# A minibinder for nucleoside 2-deoxyribosyltransferase

The target is nucleoside 2-deoxyribosyltransferase from Candidatus Beckwithbacteria.

Target sequence: MKIHFMADLQGDQENYKRIINCIRKLGHTVITEHAAVRKYEDVKKETLEETQVYVKKMQNWLQQADIVVVETTTAGISIGFEIALALQYGKQVITIYKPNLENKAYVICGVDIERLQVVTYNDDNLEASLRLALGYAQEQVKTRFTMILSPDINAYLNQISRRGSNRSEYIRHLIRQDMKKKRQK

Starting binder sequence: MREYTPEQQRRFDRFVLILYRVVKDFDDLPDRDYPEGARFFAEWLERAARGDLDLTPEELYEALRR

The predicted pose of the binder on its target:
Amino acid sequence: MKIHFMADLQGDQENYKRIINCIRKLGHTVITEHAAVRKYEDVKKETLEETQVYVKKMQNWLQQADIVVVETTTAGISIGFEIALALQYGKQVITIYKPNLENKAYVICGVDIERLQVVTYNDDNLEASLRLALGYAQEQVKTRFTMILSPDINAYLNQISRRGSNRSEYIRHLIRQDMKKKRQK
Amino acid sequence: MREYTPEQQRRFDRFVLILYRVVKDFDDLPDRDYPEGARFFAEWLERAARGDLDLTPEELYEALRR
Repeated sequence: MKIHFMADLQGDQENYKRIINCIRKLGHTVITEHAAVRKYEDVKKETLEETQVYVKKMQNWLQQADIVVVETTTAGISIGFEIALALQYGKQVITIYKPNLENKAYVICGVDIERLQVVTYNDDNLEASLRLALGYAQEQVKTRFTMILSPDINAYLNQISRRGSNRSEYIRHLIRQDMKKKRQK
Repeated sequence: MREYTPEQQRRFDRFVLILYRVVKDFDDLPDRDYPEGARFFAEWLERAARGDLDLTPEELYEALRR
């Protein structure tokens, strides 16, 4: 799988290198590792033009990635924005953190929270935690369903989209509700 | 995002740039909680993706800076 790695530049960059190496050891391609080497002070000095170039690169990396891994132990608002953007692109997002800090992150508006995993780790269980989280995310990425819609169903789903609702989320919601009913019988 | 016209895509990309500039301007705010950041920007990104924003990207930047 192609992995985009994100983390707070003011965090433990040597730990980020360990995480990236672990993801590669598990058989994935890490397409971005700039969070492990890029300096916060250099980002702070960027011109408007340099910022525009970075934003375009970030969008391209998110579009290429299958899965996004985020180290959130010291994450602030900027990482929150990048998580929201990754979820807007429909990516599987794994947030990992050392357990002394964070509550779960939820992105409410129009986003399927099942694409977001919140995972704790420590130095002893990093590989096991990543193997499990990446395994789950990889299964979600590979699962696709295509169906031919009758004209009446297609028209109704288009109407849902015009109201600003996500058609896929609507369909998933209906299926989940039916699954609850079948399980109770 | 997949089915945007080129014009819709350019408008969305403009909003992403503007939102990122806001983020950089406010990265030092006392409430540096990434879940709050994710929640706040998800709403704006979804509206930008649908084309539901009444504001130009520049107007949004000025409104959010306050």

All structures and effects on binding described here are computed predictions, not measurements.

## Mutant 1: D13R and V16F

Both changes lie in the binder's first helix. Asp13 forms a salt bridge with target Lys56 and a hydrogen bond with Gln59, while Val16 rests against target Gln59 and Leu85.

The mutant ranks lower, and the starting design remains the running best. The complex cannot be modelled with confidence, so the new contacts are unknown. Arginine may repel the target's lysine, or phenylalanine may be too bulky for the space.

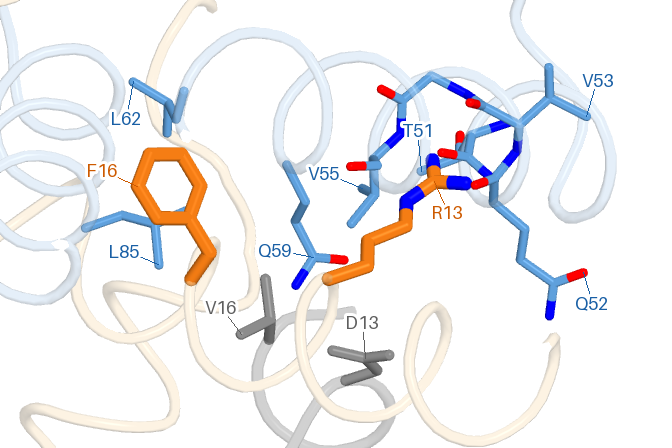
D13R and V16F overlaid on the earlier pose near target Val55, Gln59 and Leu85, with old side chains gray, new ones orange and target residues blue. Here and below, any dashes link polar atoms that lie close in one sampled model; only those that persist from model to model count as bonds in the text.

## Mutant 2: Y34P and A42R

In the binder's second helix, Tyr34 lies against target Thr72, Ala75, Gly76 and Ile83, and Ala42 grazes target Ala84.

Predicted binding is greatly improved, making this the running best. The binder shifts, placing Pro34 against target Thr72 and Tyr106. Arg42 reaches target Ala84, Leu87 and Gln88 and hydrogen-bonds to the glutamine, despite the nearby positive charge of target Arg115. Proline suits the start of a helix and may help seat it, but the gain cannot be assigned to either change alone.

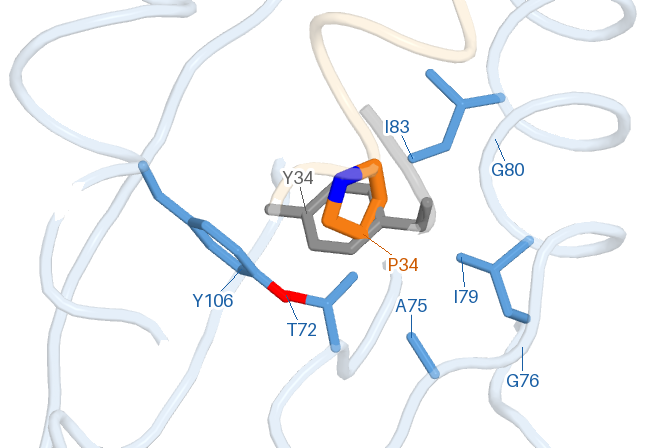
Y34P beside target Thr72, Ala75 and Tyr106.

## Mutant 3: R32M and G37A

The binder's loop residue Arg32 hydrogen-bonds through its backbone to target Tyr106. Gly37, in the second helix, makes only glancing contact with target Gly80.

The pair is predicted to be beneficial and is carried forward. Met32 brushes target Gly76 and Ile77, while Ala37 settles against target Ile77 and Gly80. Alanine favors a helix more than glycine does, and its methyl group plausibly fills a shallow gap, though methionine may also contribute.

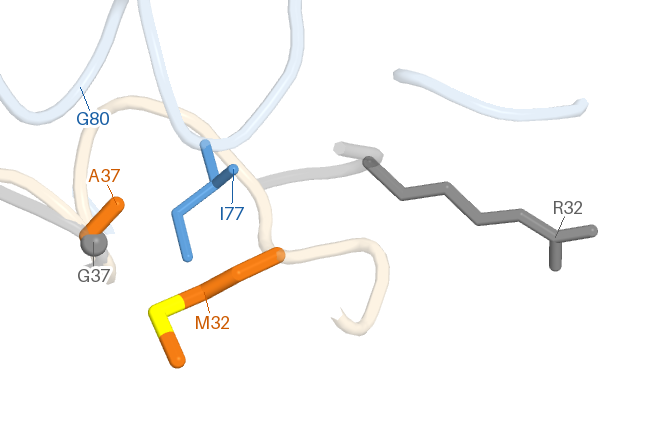
R32M and G37A near target Ile77 and Gly80, with the old binder overlaid on the new pose.

## Mutant 4: F12L and D33E

Phe12, in the binder's first helix, covers target Leu85, Gln88 and Tyr89. Asp33, in the loop, leans on target Tyr106.

Predicted binding is sharply reduced, and both changes are discarded. Glu33 keeps the tyrosine contact, but Leu12 only skims target Tyr89. The likelier cause is the loss of the aromatic ring, whose broad face spans a patch that leucine cannot cover.

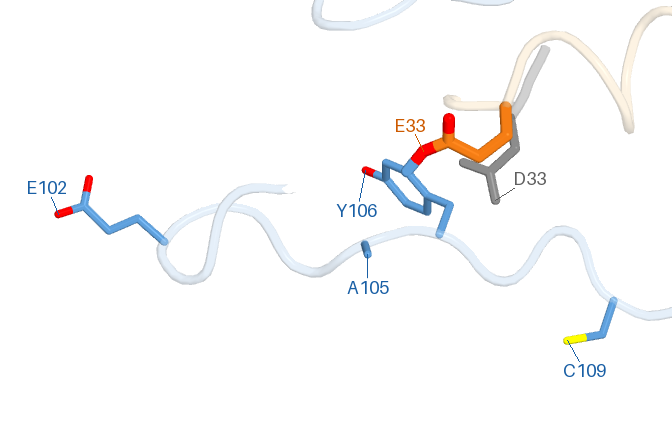
D33E beside target Tyr106 and Cys109.

## Mutant 5: V16A and D27E

The binder's Val16 touches target Leu85, and its loop residue Asp27 now forms a salt bridge with target Lys44.

This mutant ranks far below the running best and yields no reliable model of the complex. One change trims a nonpolar side chain and the other lengthens an acidic one, but nothing here shows which is responsible.

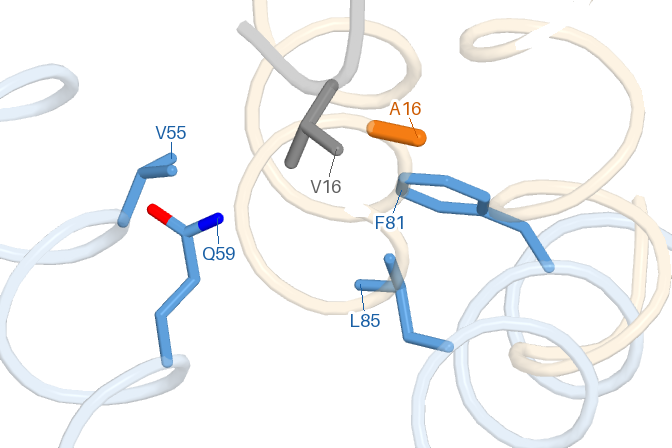
V16A overlaid on the earlier pose, near target Val55, Phe81 and Leu85.

## Mutant 6: R39A and P57E

Arg39, in the binder's second helix, hydrogen-bonds to the backbone of target Cys109, pairs with Asp112 and lies against Ile113. Pro57, in the third helix, has no lasting contact with the target.

Predicted binding is essentially unchanged, so the running best stands. Ala39 retains only the contact with target Ile113, and Glu57 stays clear. The arginine's polar bonds seem to add little, perhaps because water competes for them.

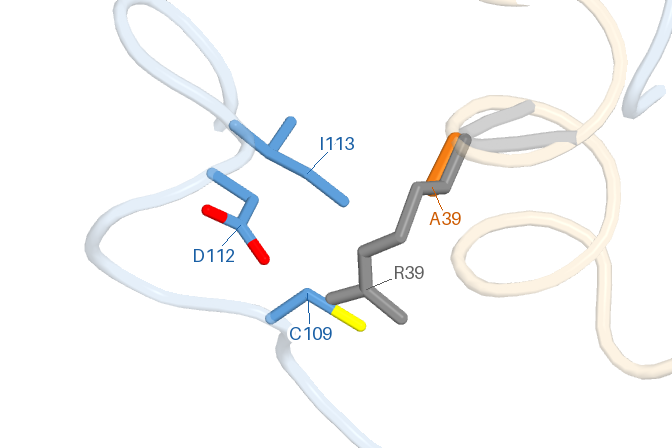
R39A beside target Cys109, Asp112 and Ile113.

## Mutant 7: D25E and F41Y

The binder's Asp25, in the first helix, just reaches target Lys44. Phe41, in the second, sits against target Ile77 and Phe81.

The combination is predicted to be strongly deleterious and is not kept. Glu25 has no stable contact, and Tyr41 touches target Gly80 and Phe81 but leaves Ile77. The added hydroxyl finds no hydrogen-bond partner on the target and may displace the ring from its nonpolar seat.

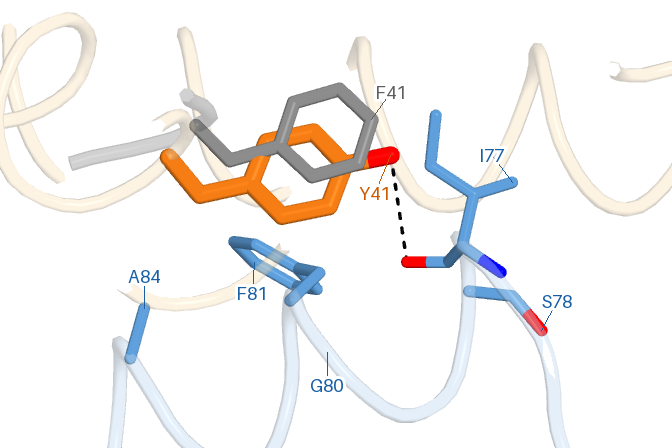
F41Y among target Ile77, Gly80 and Phe81.

## Mutant 8: V23T and D27L

Val23, in the binder's first helix, contacts target Ser78, while Asp27 pairs with target Lys44.

The mutant ranks much lower and is set aside. Its placement on the target is too uncertain to read contacts from. Leucine cannot form the salt bridge, and threonine is more polar than valine, so either could be costly.

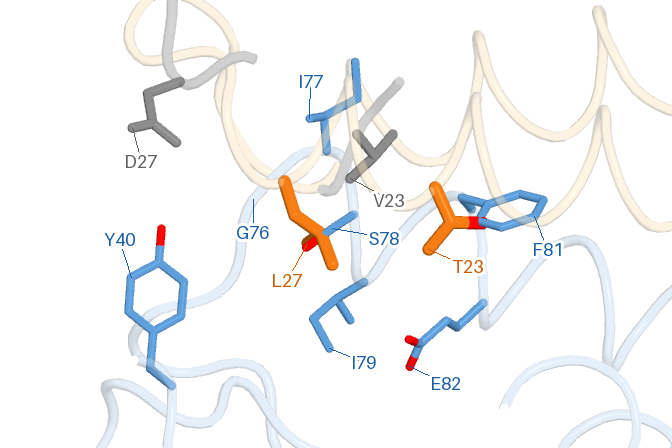
V23T and D27L overlaid on the earlier pose, near target Tyr40, Ser78 and Phe81.

## Mutant 9: D13E and L17D

On the binder's first helix, Asp13 hydrogen-bonds to target Gln59, and Leu17 rests on target Gln52 and Val55.

Predicted binding is reduced, leaving the running best in place. Glu13 keeps only a faint contact with target Gln59, and Asp17 scarcely reaches target Val55. Both the lost hydrogen bond and a charge placed beside a nonpolar side chain could account for the decline.

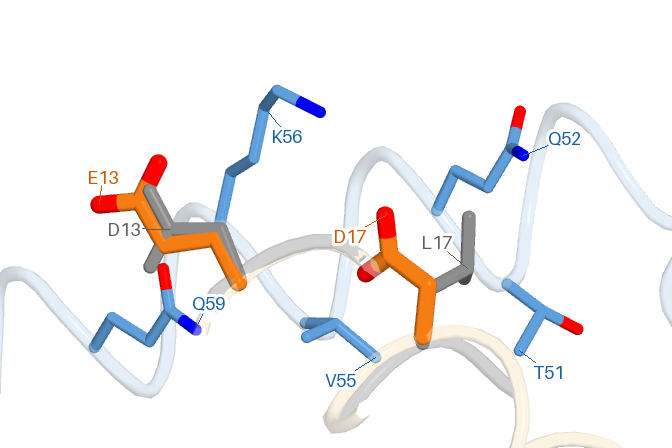
D13E and L17D facing target Gln52, Val55 and Gln59.

## Mutant 10: M32Y and F41N

The binder's Met32 lightly touches target Gly76 and Ile77, and Phe41 lies against target Ile77 and Phe81.

The changes are predicted to be highly deleterious and are dropped. No dependable pose emerges. Small, polar asparagine is probably a poor substitute for a ring between hydrophobic residues, although Tyr32 may share the blame.

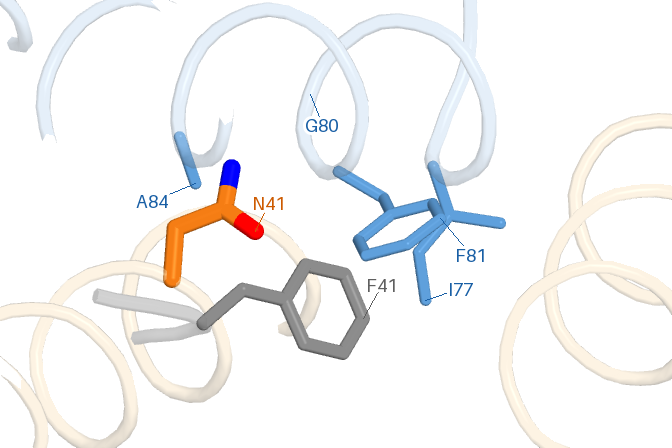
F41N overlaid on the earlier pose, near target Ile77 and Phe81.

## Mutant 11: V16A and P35Y

The binder's Val16 contacts target Leu85. Pro35, near the start of the second helix, rests on target Tyr106, Cys109 and Gly110.

Predicted binding is improved, and this mutant becomes the running best. Tyr35 keeps proline's contacts, extends to target Leu116 and Val118, and hydrogen-bonds to target Thr72 and Thr95. Tyrosine appears well suited to this pocket, offering a ring to its nonpolar walls and a hydroxyl to its threonines. Ala16 now meets target Val55 and Phe81, and the binder's Tyr4 gains hydrogen bonds to target Gln88.

V16A also appears in mutant 5, so that loss may stem from D27E, unless Tyr35 is offsetting a cost of the alanine.

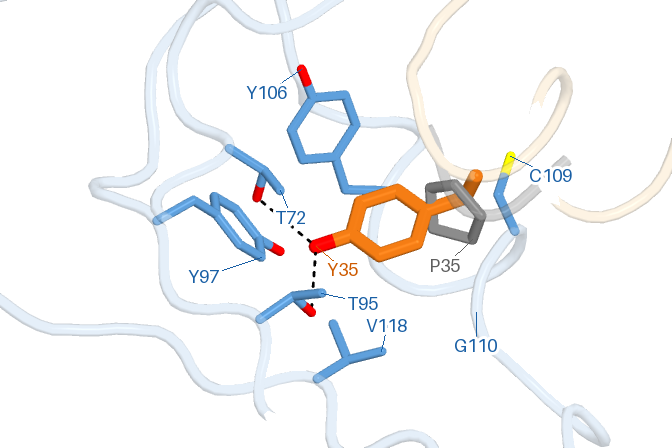
P35Y among target Thr72, Thr95, Tyr106 and Val118.

## Mutant 12: R10E and L45M

Arg10, in the binder's first helix, makes no consistent target contact. Leu45, in the second, nestles against target Phe81, Ala84, Leu85 and Gln88.

The mutant ranks lower and is not adopted. Glu10 also stays off the target, and Met45 touches the same residues as leucine, so the local contacts do not explain the drop. Elsewhere, the binder's Tyr4 loses its hold on target Gln88.

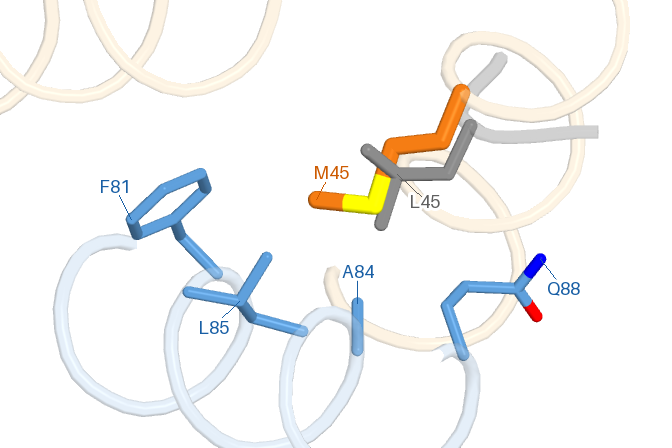
L45M against target Phe81, Ala84, Leu85 and Gln88.

## Mutant 13: D27N and E43D

In the current running best, neither Asp27 in the binder's loop nor Glu43 in its second helix touches the target consistently.

Predicted binding is greatly reduced, and neither change is retained. The new residues make no steady contacts either, leaving the cause unclear. The effect may be indirect, since aspartate favors a helix less than glutamate does, and the binder's Gln9 loses a hydrogen bond to target Gln63.

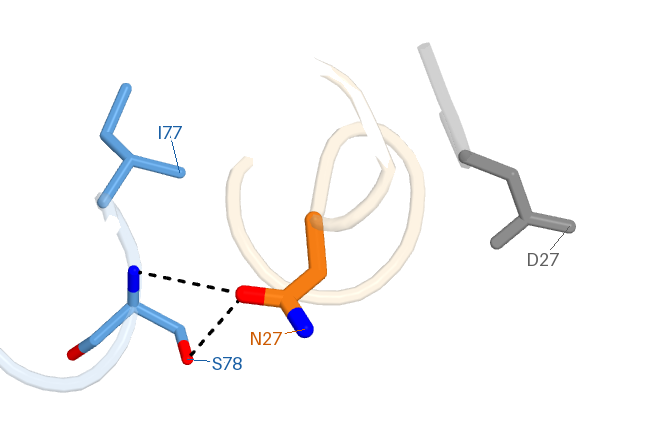
D27N near target Ile77 and Ser78, with the old binder overlaid on the new pose.

## Mutant 14: P30L and A37L

The binder's loop residue Pro30 grazes target Ile77, while Ala37 fits against target Ile77 and Gly80.

This pair ranks far lower and is discarded. Leu30 reaches target Gln10 and Thr74, but Leu37 loses target Gly80, as does the binder's neighboring Ala38. A glycine on the target allows a helix to approach closely, and leucine may wedge the two apart. Removing proline could also loosen the loop.

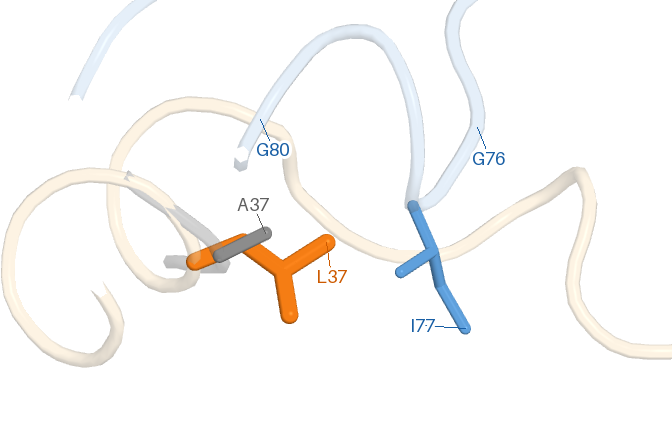
A37L facing target Gly76, Ile77 and Gly80.

## Mutant 15: D13S and Y35W

The binder's Asp13 touches target Val55 and hydrogen-bonds to Gln59. Tyr35 occupies the pocket, bonded to target Thr72 and Thr95.

The changes are predicted to be strongly deleterious, and the running best is kept. Ser13 hardly reaches target Gln59. Trp35 keeps the bond to target Thr95 and meets Tyr97, but loses Thr72, Cys109, Gly110 and Leu116. The larger ring seems a poorer fit, though shortening residue 13 may matter too.

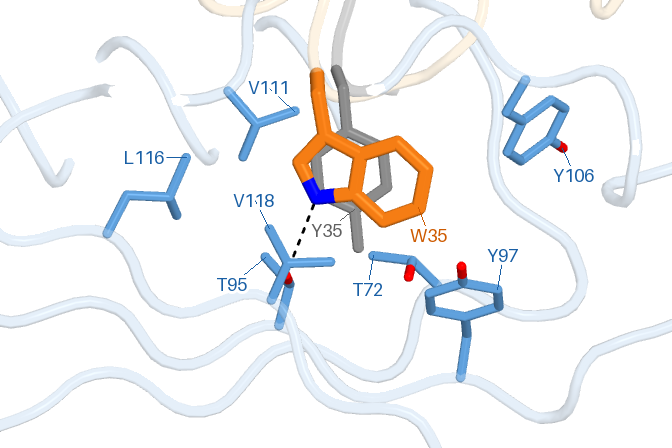
Y35W among target Thr72, Thr95, Tyr97 and Tyr106.

## Mutant 16: I18A and D27N

The binder's Ile18, in the first helix, and Asp27, in the loop, both lack steady target contacts.

Predicted binding is markedly reduced, so the mutant is set aside. Ala18 remains out of contact, while Asn27 touches target Tyr40 and hydrogen-bonds to Ser78. These additions evidently do not ensure a better complex. The binder's Tyr4 loses packing on target Gln88 and Tyr89, and trimming Ile18 might weaken the binder's own fold.

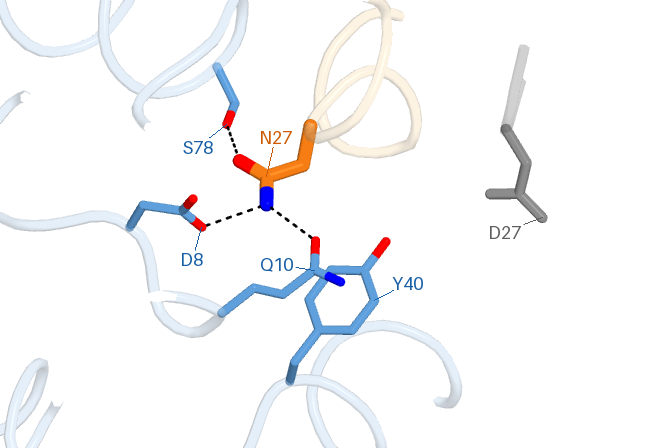
D27N near target Tyr40 and Ser78, with the old binder overlaid on the new pose.

## Mutant 17: D27N and L45M

The binder's Asp27 has no persistent target partner, whereas Leu45 sits against target Phe81, Ala84, Leu85 and Gln88.

The mutant ranks far below the running best and is not kept. Asn27 hydrogen-bonds to target Lys44 and Met45 preserves leucine's contacts, but the binder's Tyr4 again loses packing. D27N accompanies a large loss with each of its partners, which suggests that the aspartate matters, perhaps through its charge or by shaping the loop.

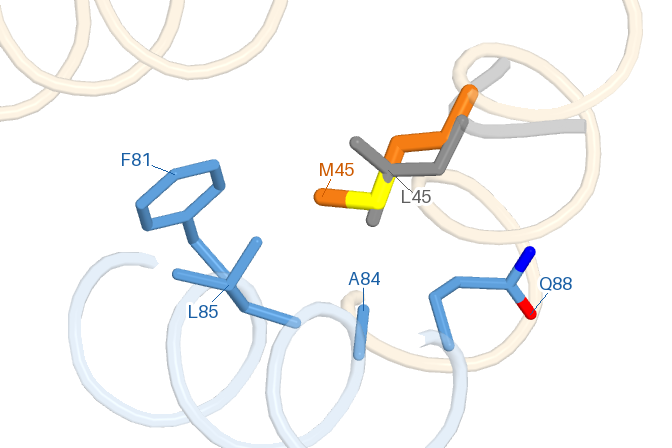
L45M beside target Phe81, Ala84, Leu85 and Gln88.

## The overall best design

Mutant 11 is the overall best, carrying V16A, R32M, Y34P, P35Y, G37A and A42R. It ranks far above the starting design, and its interface is predicted with confidence.

Final binder sequence: MREYTPEQQRRFDRFALILYRVVKDFDDLPDMDPYEAARFFREWLERAARGDLDLTPEELYEALRR

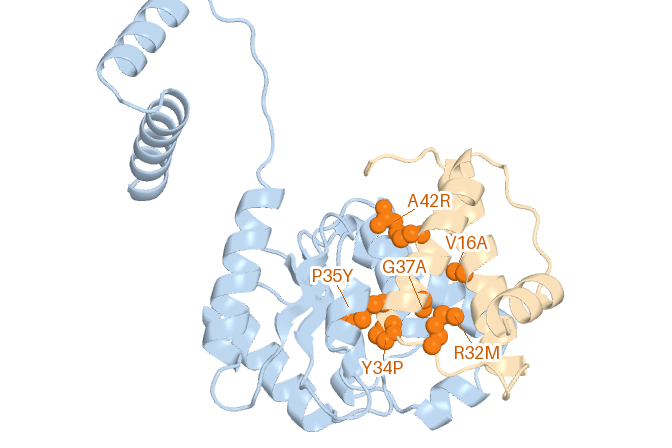
The final complex, with the target pale blue, the binder pale orange and side chains that differ from the start as orange spheres.

## What this target wants from a binder

The predictions favor nonpolar cover for the target helix that bears Ile77, Phe81 and Leu85. The binder supplies it with phenylalanine at 12 and 41 and leucine at 45, supported by Phe15 and Leu19. Small alanines at binder positions 37 and 38 suit the close approach to target Gly80.

At the start of the binder's second helix, the favored pair is Pro34 and Tyr35, with the tyrosine reaching target Thr72 and Thr95. Along the first helix, Leu17 and Tyr20 cover the surface around target Thr51, while Asp13 hydrogen-bonds to target Gln59. The binder's Tyr4 anchors the end of the interface at target Gln88. Arg39 appears replaceable, and Arg42, although retained, is not among the final model's steady contacts.

The predictions argue against polar groups at binder positions 17 and 41, a smaller side chain at 12, and added bulk at 37 or beyond tyrosine at 35. They also favor leaving Asp27 alone, even though it has no steady target contact in the final model. Because every mutant carries a pair of changes, these preferences for single positions remain inferences.